# Replacements in a helical minibinder against a formylmethanofuran dehydrogenase subunit E domain

The target is a formylmethanofuran dehydrogenase subunit E domain-containing protein from unclassified Candidatus Bathyarchaeota.

Target sequence, possibly a single domain: MGASENNITLFIFRNTIPLRPEHPKPRTLSEELLREAKEFHGHRGPFLTLGLRVGLAALRLLDAEGWFDLRCQVRLPLRVPETCLLDGIQLSTGCTLGKRNIEVEEGEGVEARFEKRAGGRLLIKVRPQTLSFIEETLSRGCEGAMEVVRYLIEAPDEELFTVQRGRRSMGP

Starting binder sequence: ERERLELEAKKYEALQRLKELKREYKELKKSKGSKSKVARRILKFRYEVIKEAIKDLEEQEEELEE

Co-folded model of the target and the binder:
Amino acid sequence: MGASENNITLFIFRNTIPLRPEHPKPRTLSEELLREAKEFHGHRGPFLTLGLRVGLAALRLLDAEGWFDLRCQVRLPLRVPETCLLDGIQLSTGCTLGKRNIEVEEGEGVEARFEKRAGGRLLIKVRPQTLSFIEETLSRGCEGAMEVVRYLIEAPDEELFTVQRGRRSMGP
Amino acid sequence: ERERLELEAKKYEALQRLKELKREYKELKKSKGSKSKVARRILKFRYEVIKEAIKDLEEQEEELEE
């Protein structure tokens, strides 16, 4: 009997009674999500907004429902305001410290690794230029911060970060 | 193949965004005040990151070659 192939098939069918959310996380940056973020975080800053965008990109690119089928590891400077990005990722993806499906470690840039339970991996790296631009804006006493947040809400993904999908096999 | 066509489409879109940014910048130079200054900073930043995005796409095209 092909034990590994039969076991995998049986395991999948026997484990298809899933703990699923009543609805998937939204995959767009809606006014409702922005309102929820402001209420949770206290204000709508650029790093919060960037975190929302990173999480939404992960949901779309991995075709994930969020909440329970996704986990992430975030590497970033462990200081305010950069850590505000974590609130954005948690709110957009439903990966939370309480469910232990978001992990955080210190780093110089901002990187987020996502893995969907059914498979699929993603590495999102915020462009250094994006980080520097936000930092420069904040160093000016937050003048123009509203315009920068508006840009972050509307910008295409590729202006904010790069994406690397998981690759199979040992080849290139 | 499909992957190469997708990269070409993304490059085309990025080039169109650069053209739009140049036009927006010309119009913004007619404006005065601090909001115009912030807007120009945003456009300058966007120009740089879109050029980086195009470079990334060119590298991905090279990786698809055997």

All structures and binding outcomes here are computational estimates, and none has been measured.

1. For the variant with V38Y, R46I, V49D and E52Q, all in the binder's second helix, predicted binding weakens sharply from that of the starting design, our first parent. No reliable pose emerges, so we can reason only from the old contacts. R46I removes a salt bridge to target E159, and V49D puts a carboxylate where valine touched that same glutamate, plausibly turning attraction into repulsion.

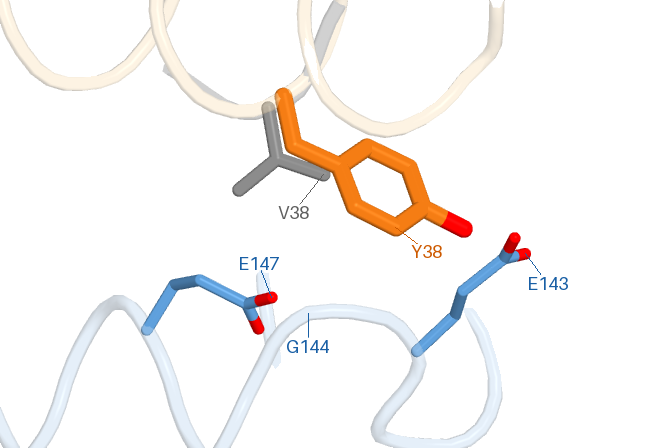
V38Y overlaid on the parent's pose near target E143, G144 and E147, with the old side chain gray, the new one orange and target residues blue. Here and below, any dashes link polar atoms that lie close in one sampled model; only those that persist from model to model count as bonds in the text.

2. K35E with V49Y probably impairs binding, according to the prediction. Binder position 35 stays clear of the target. The tyrosine keeps valine's contacts with target R127 and E159 and hydrogen-bonds to the E158 backbone, but the salt bridges from binder R17 to E158 and from binder D56 to R127 disappear. The ring may fit only at its neighbours' expense.

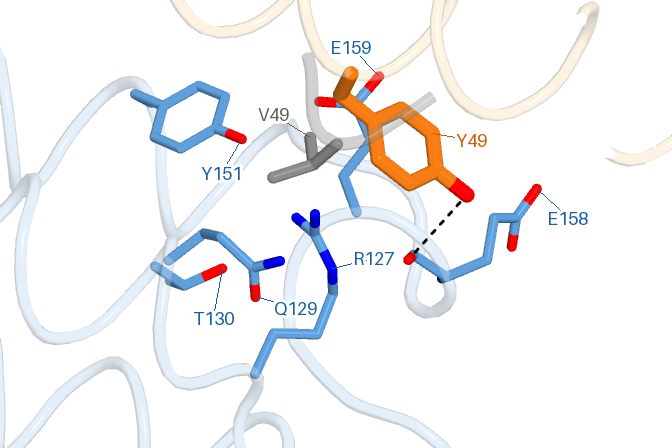
V49Y among target R127, Y151, E158 and E159.

3. With V38I and I42L, the modelled interface is better than the parent's. Binder I38 keeps the contact with target G144 and extends to E147. Binder L42 stays against target F133 while exchanging E147 and V148 for Y151. Leucine may sit better between those aromatic rings, though the replacements cannot be credited separately. Both carry forward into the new parent.

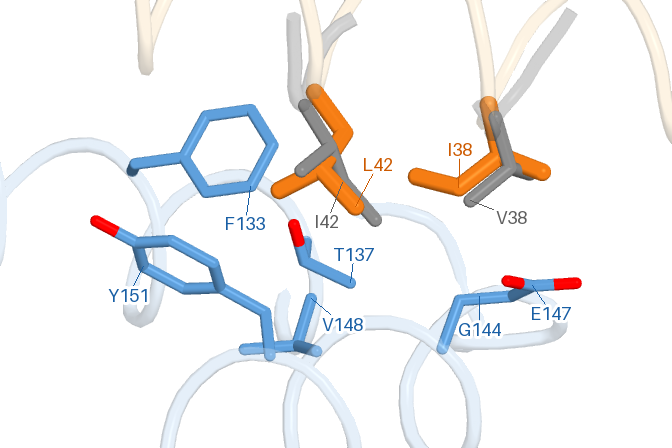
I42L and V38I beside target F133, G144, E147, V148 and Y151.

4. For R4L, F45Y, A53V and E65T together, the computed verdict is beneficial, and this design becomes the parent. Binder Y45 retains the ring's contacts with target Q129, T130, F133 and Y151 and adds a hydrogen bond to T130. Binder V53 meets target E158 as alanine did, while positions 4 and 65 lie off the interface. The new hydroxyl is an attractive explanation, but it is not tested alone.

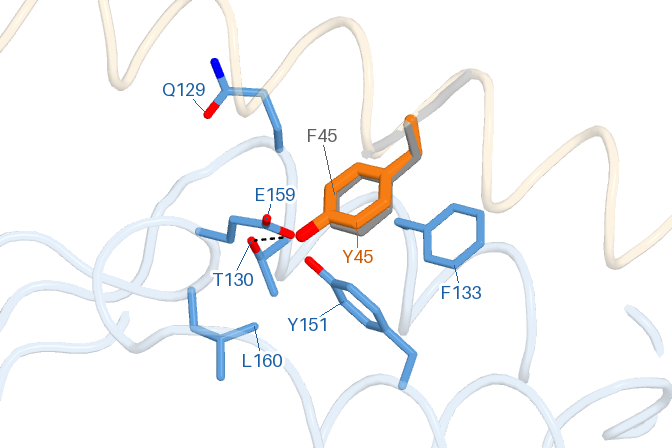
F45Y among target Q129, T130, F133 and Y151.

5. For the R17N and R41V variant, the expected strength of binding shrinks. In the binder's first helix, N17 gives up the salt bridges to target E158 and E159. In the second, V41 reaches only target F133, where arginine also engaged E136, T137 and R140. Lost charge or lost reach could each account for the decline.

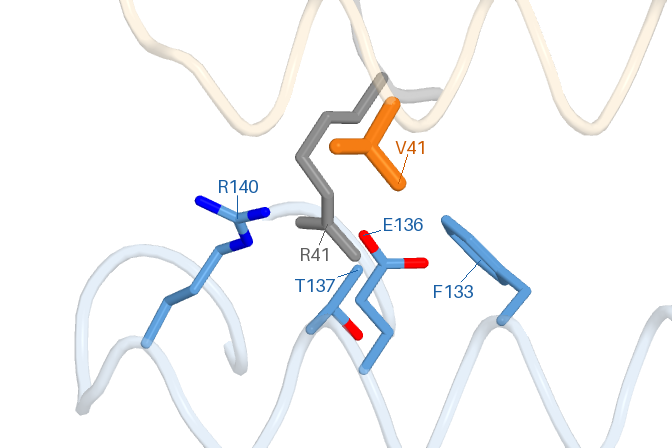
R41V facing target F133, E136, T137 and R140.

6. R46E, I50R and E52N are predicted to impair binding severely. Binder E46 still lies against target Y151, but now presents a negative charge to E159. Binder R50 forms its own salt bridge with E159, and N52 hydrogen-bonds to target Q129. Apparently a positive charge one helical turn away cannot make up for the reversal at position 46.

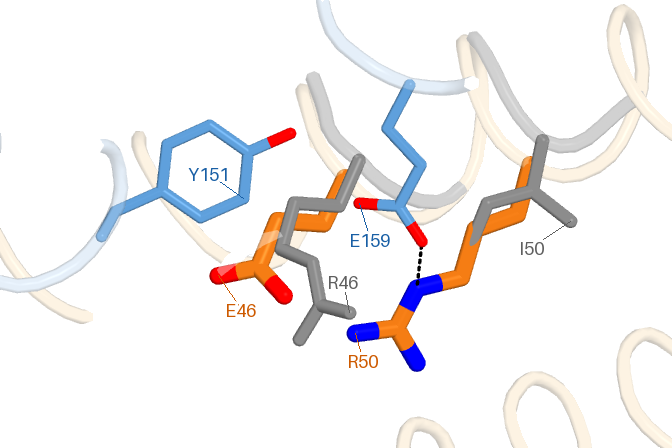
R46E and I50R next to target Y151 and E159.

7. With R17E, L42A, R46N and V53I, the computed interface is far worse than the parent's, and the binder cannot be placed with confidence. The arginines that paired with target E158 and E159 are gone, one of them now an acid, and alanine is probably too small to span target F133 and Y151. Charge pairing and packing may well fail together.

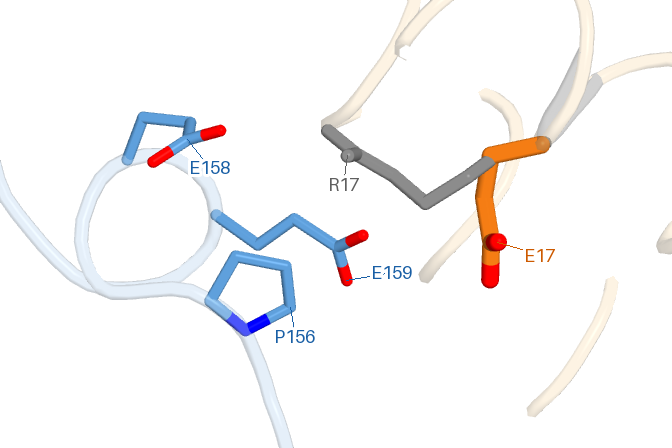
R17E overlaid on the parent's pose beside target P156, E158 and E159.

8. The combination of I38D, L42F and V49I comes out as detrimental in the prediction. Binder D38 loses touch with target G144 and E147, and binder R17 loses its salt bridge to E158. The larger F42 and I49 pick up target E147 and Q129 respectively, so added contacts do not guarantee a better design. Lost nonpolar packing at position 38 is one possible cause.

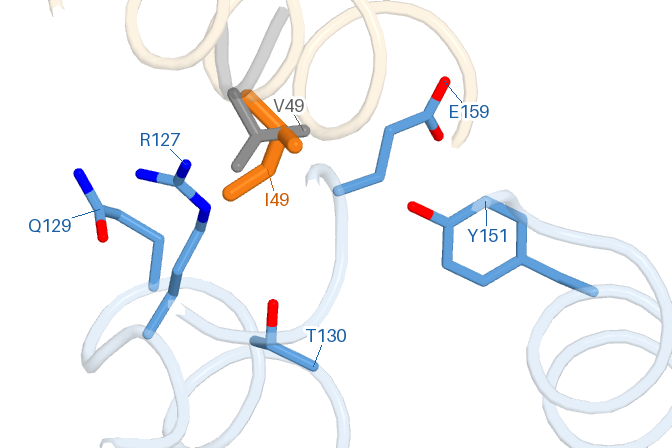
V49I among target R127, Q129, Y151 and E159.

9. For the variant with R41M, E48G and L57Y, predicted binding grows stronger, and all three replacements pass into the new parent. Binder M41 lies along target F133, E136 and R140, giving up arginine's polar bonds but also its like-charge approach to R140. Binder Y57 just grazes target E158, and G48 makes no lasting contact. Nearby, binder I38 moves onto target C142 and A145, and L42 gains E147. The contacts do not single out a cause.

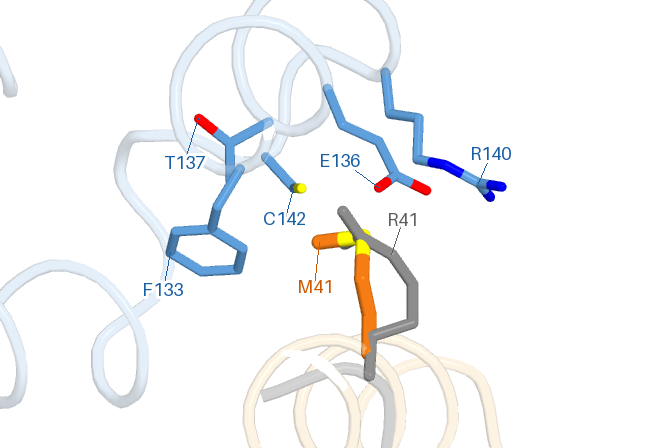
R41M facing target F133, E136, T137, R140 and C142.

10. R17Y, R46M, V49I and D56N are expected to weaken binding greatly. There is no trustworthy pose to inspect, but the replacements remove the charges that paired binder R17 and R46 with the target's acidic E158 and E159 patch, and binder D56 with target R127. Neutral side chains, even large ones, seem poor substitutes for this network.

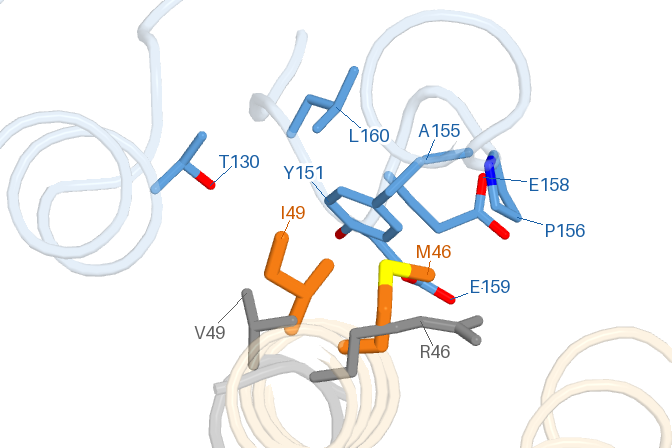
V49I and R46M overlaid on the parent's pose near target T130, Y151, E158 and E159.

11. With K35R, Y45W, D56S and Y57N, the predicted interface is much poorer than the parent's. The binder shifts, and W45 lies on target S132, F133 and E136, away from tyrosine's hydrogen bonds to T130, Y151 and the E159 backbone. The indole may be too bulky for the original site. Binder S56 also loses the salt bridge to target R127, while R35 gains one to E147 but comes close to the target's positive R150.

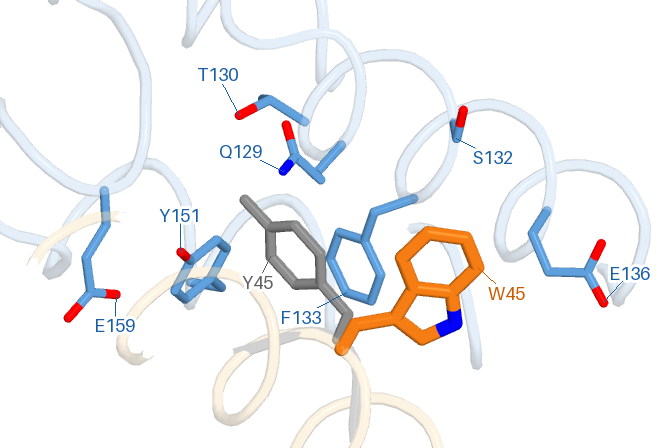
Y45W with target T130, S132, F133, E136 and Y151.

12. For M41R with E52Q, the computed effect is inconsequential, and the parent stays. Binder R41 regains its hydrogen bond to target T137 along with its proximity to R140, and position 52 still only brushes target R127 and Q129. Either long side chain seems to serve at 41, which cautions against crediting methionine alone for design 9.

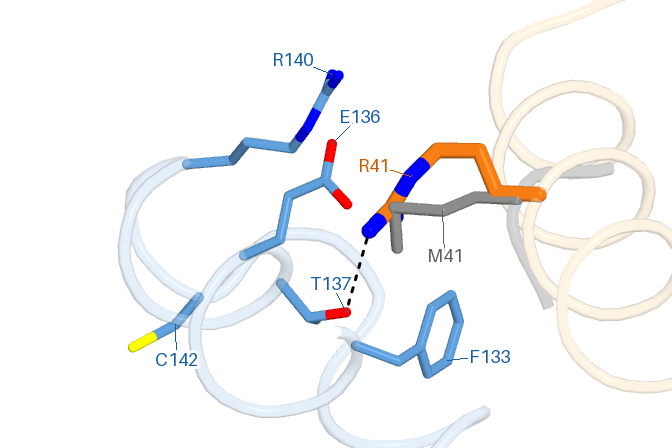
M41R beside target F133, E136, T137 and R140.

13. For the variant with Y45F, R46E, E52D and V53L, modelled binding falls steeply, and no dependable pose is found. Phenylalanine lacks the hydrogen-bonding hydroxyl of binder Y45, and E46 would again face target E159. Since the starting design docks with F45, the charge reversal is the stronger suspect.

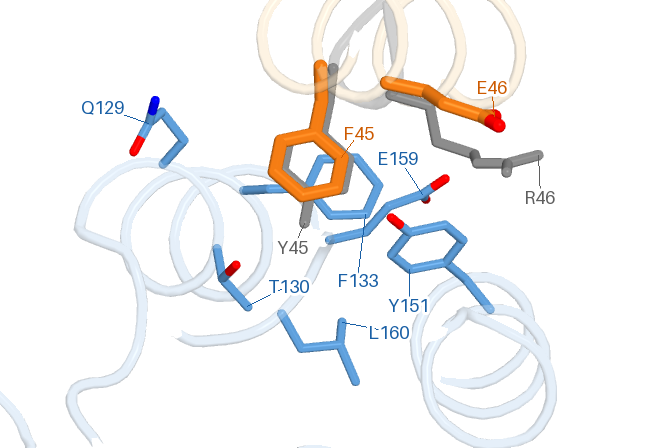
Y45F and R46E with target T130, F133, Y151 and E159.

14. I38V, A39R, V49N and E52N probably do serious harm to binding, as modelled. Binder R39 gains a salt bridge to target E147, while V38 leaves target C142 and A145 for E147. Binder N49 hydrogen-bonds to the target's E159 backbone, and Y45 loses its own bonds to that backbone and to Y151. The asparagine may be competing with the tyrosine where valine simply filled space.

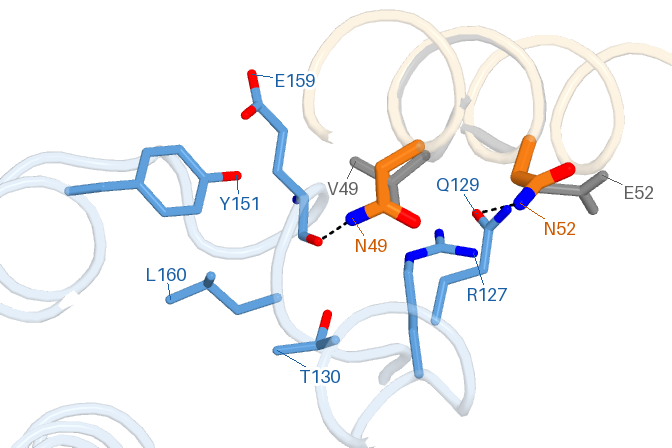
V49N and E52N near target R127, Q129, Y151 and E159.

15. With Y45M, V49H and V53W, the interface is predicted to be far worse than the parent's. The binder slides, leaving M45 on target F133 and E136 with none of tyrosine's hydrogen bonds, and M41 off F133. Binder H49 moves to target Q129, while W53 covers target R127, E158 and E159. Losing the ring while adding bulk further along the helix plausibly disturbs the register.

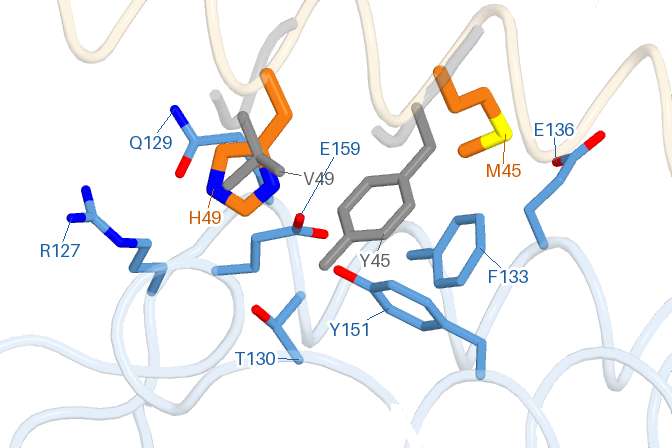
Y45M and V49H with target Q129, F133, E136, Y151 and E159.

16. The computed verdict on K37R with V49A is detrimental. Binder A49 scarcely reaches target E159, against which valine sat, and R37 brings a previously uninvolved position close to the like charge of target R140. Either underfilling or repulsion could explain the loss.

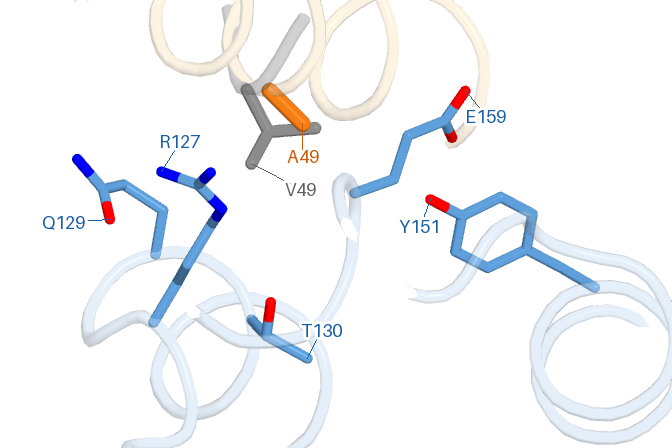
V49A among target R127, T130, Y151 and E159.

17. For the variant with A39D, R46S and Y57L, the predicted strength of binding drops a long way. Binder S46 loses the salt bridge to target E159 and hardly reaches Y151, suggesting that arginine supplies both useful charge and useful length. Binder D39 also sets an acid beside target E147, and L57 loses tyrosine's faint contact with target E158.

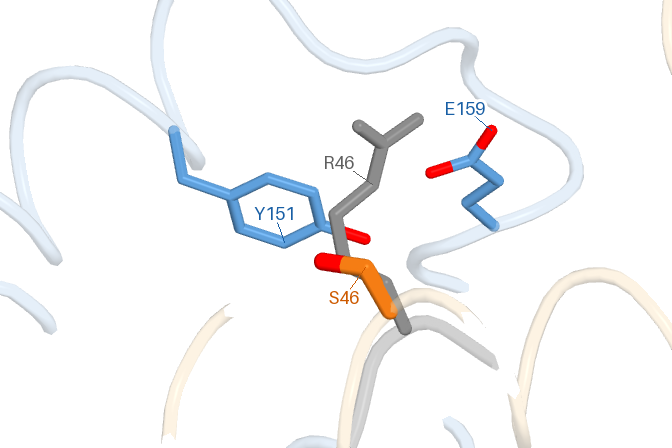
R46S next to target Y151 and E159.

18. A39M, Y45T, R46Q and E52A are expected to impair binding heavily. Binder T45 keeps only target F133 from tyrosine's whole network. Binder Q46 still rests on target Y151 but cannot form the salt bridge to E159. A new contact from binder M39 to target E147 seems too little to offset these losses.

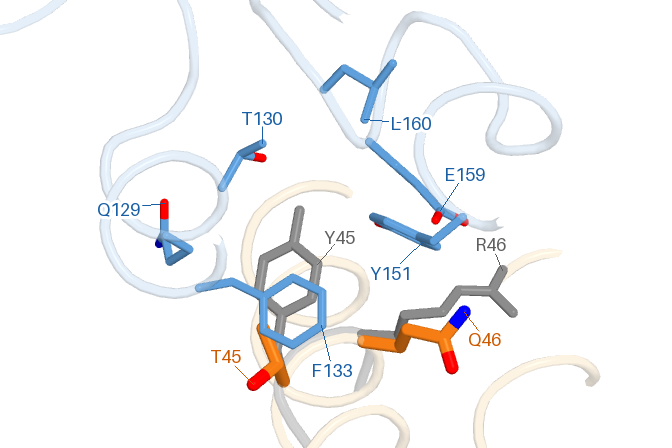
Y45T and R46Q with target Q129, T130, F133, Y151 and E159.

19. With M41R, Y47H and E52Q, the modelled interface is about equal to that of the parent, which is retained. Binder R41 bonds to target E136 and T137 but again approaches R140, so the effects may cancel. Binder position 47 stays off the target and 52 remains marginal, consistent with design 12.

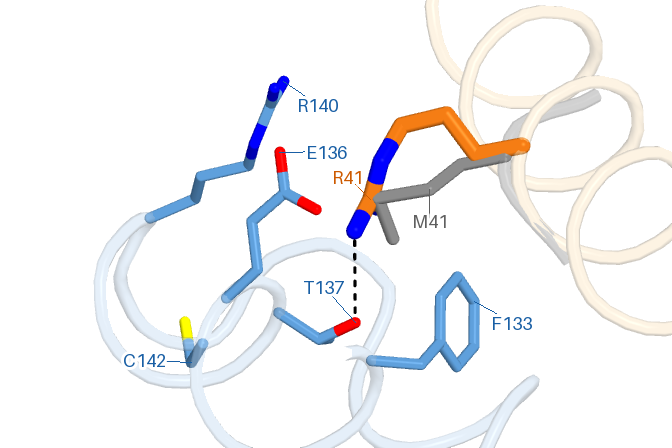
M41R facing target F133, E136, T137, R140 and C142.

The best overall is design 9, predicted to bind far better than the start and with a confidently modelled interface. It carries R4L, V38I, R41M, I42L, F45Y, E48G, A53V, L57Y and E65T.

Final binder sequence: ERELLELEAKKYEALQRLKELKREYKELKKSKGSKSKIARMLLKYRYGVIKEVIKDYEEQEEELTE

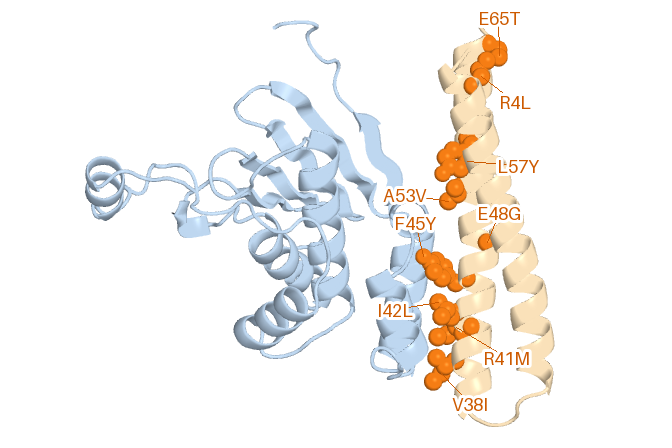
The whole final complex, with the target pale blue, the binder pale orange and side chains that differ from the start as orange spheres.

What this target wants has to be inferred from replacements made in groups, but the pattern is consistent. The predictions favor tyrosine at binder position 45, with its ring against target Q129, T130, F133 and Y151 and hydrogen bonds to T130, Y151 and the E159 backbone. Around it they favor nonpolar side chains of moderate size: isoleucine at 38 and 50, leucine at 42, and valine at 49 and 53. Position 41 accepts a long side chain, either methionine or arginine, lying across target F133 and R140.

They also favor complementary charges, with binder R17 and R46 facing the target's acidic E158 and E159 patch and binder D56 facing target R127. Every design that replaces R46 is predicted to be far worse, and every one that replaces R17 or V49 loses ground. The changes to avoid are removing those salt bridges, placing acids near target E147, E158 or E159, putting tryptophan or a nonaromatic residue at 45, and altering the size or polarity of 49.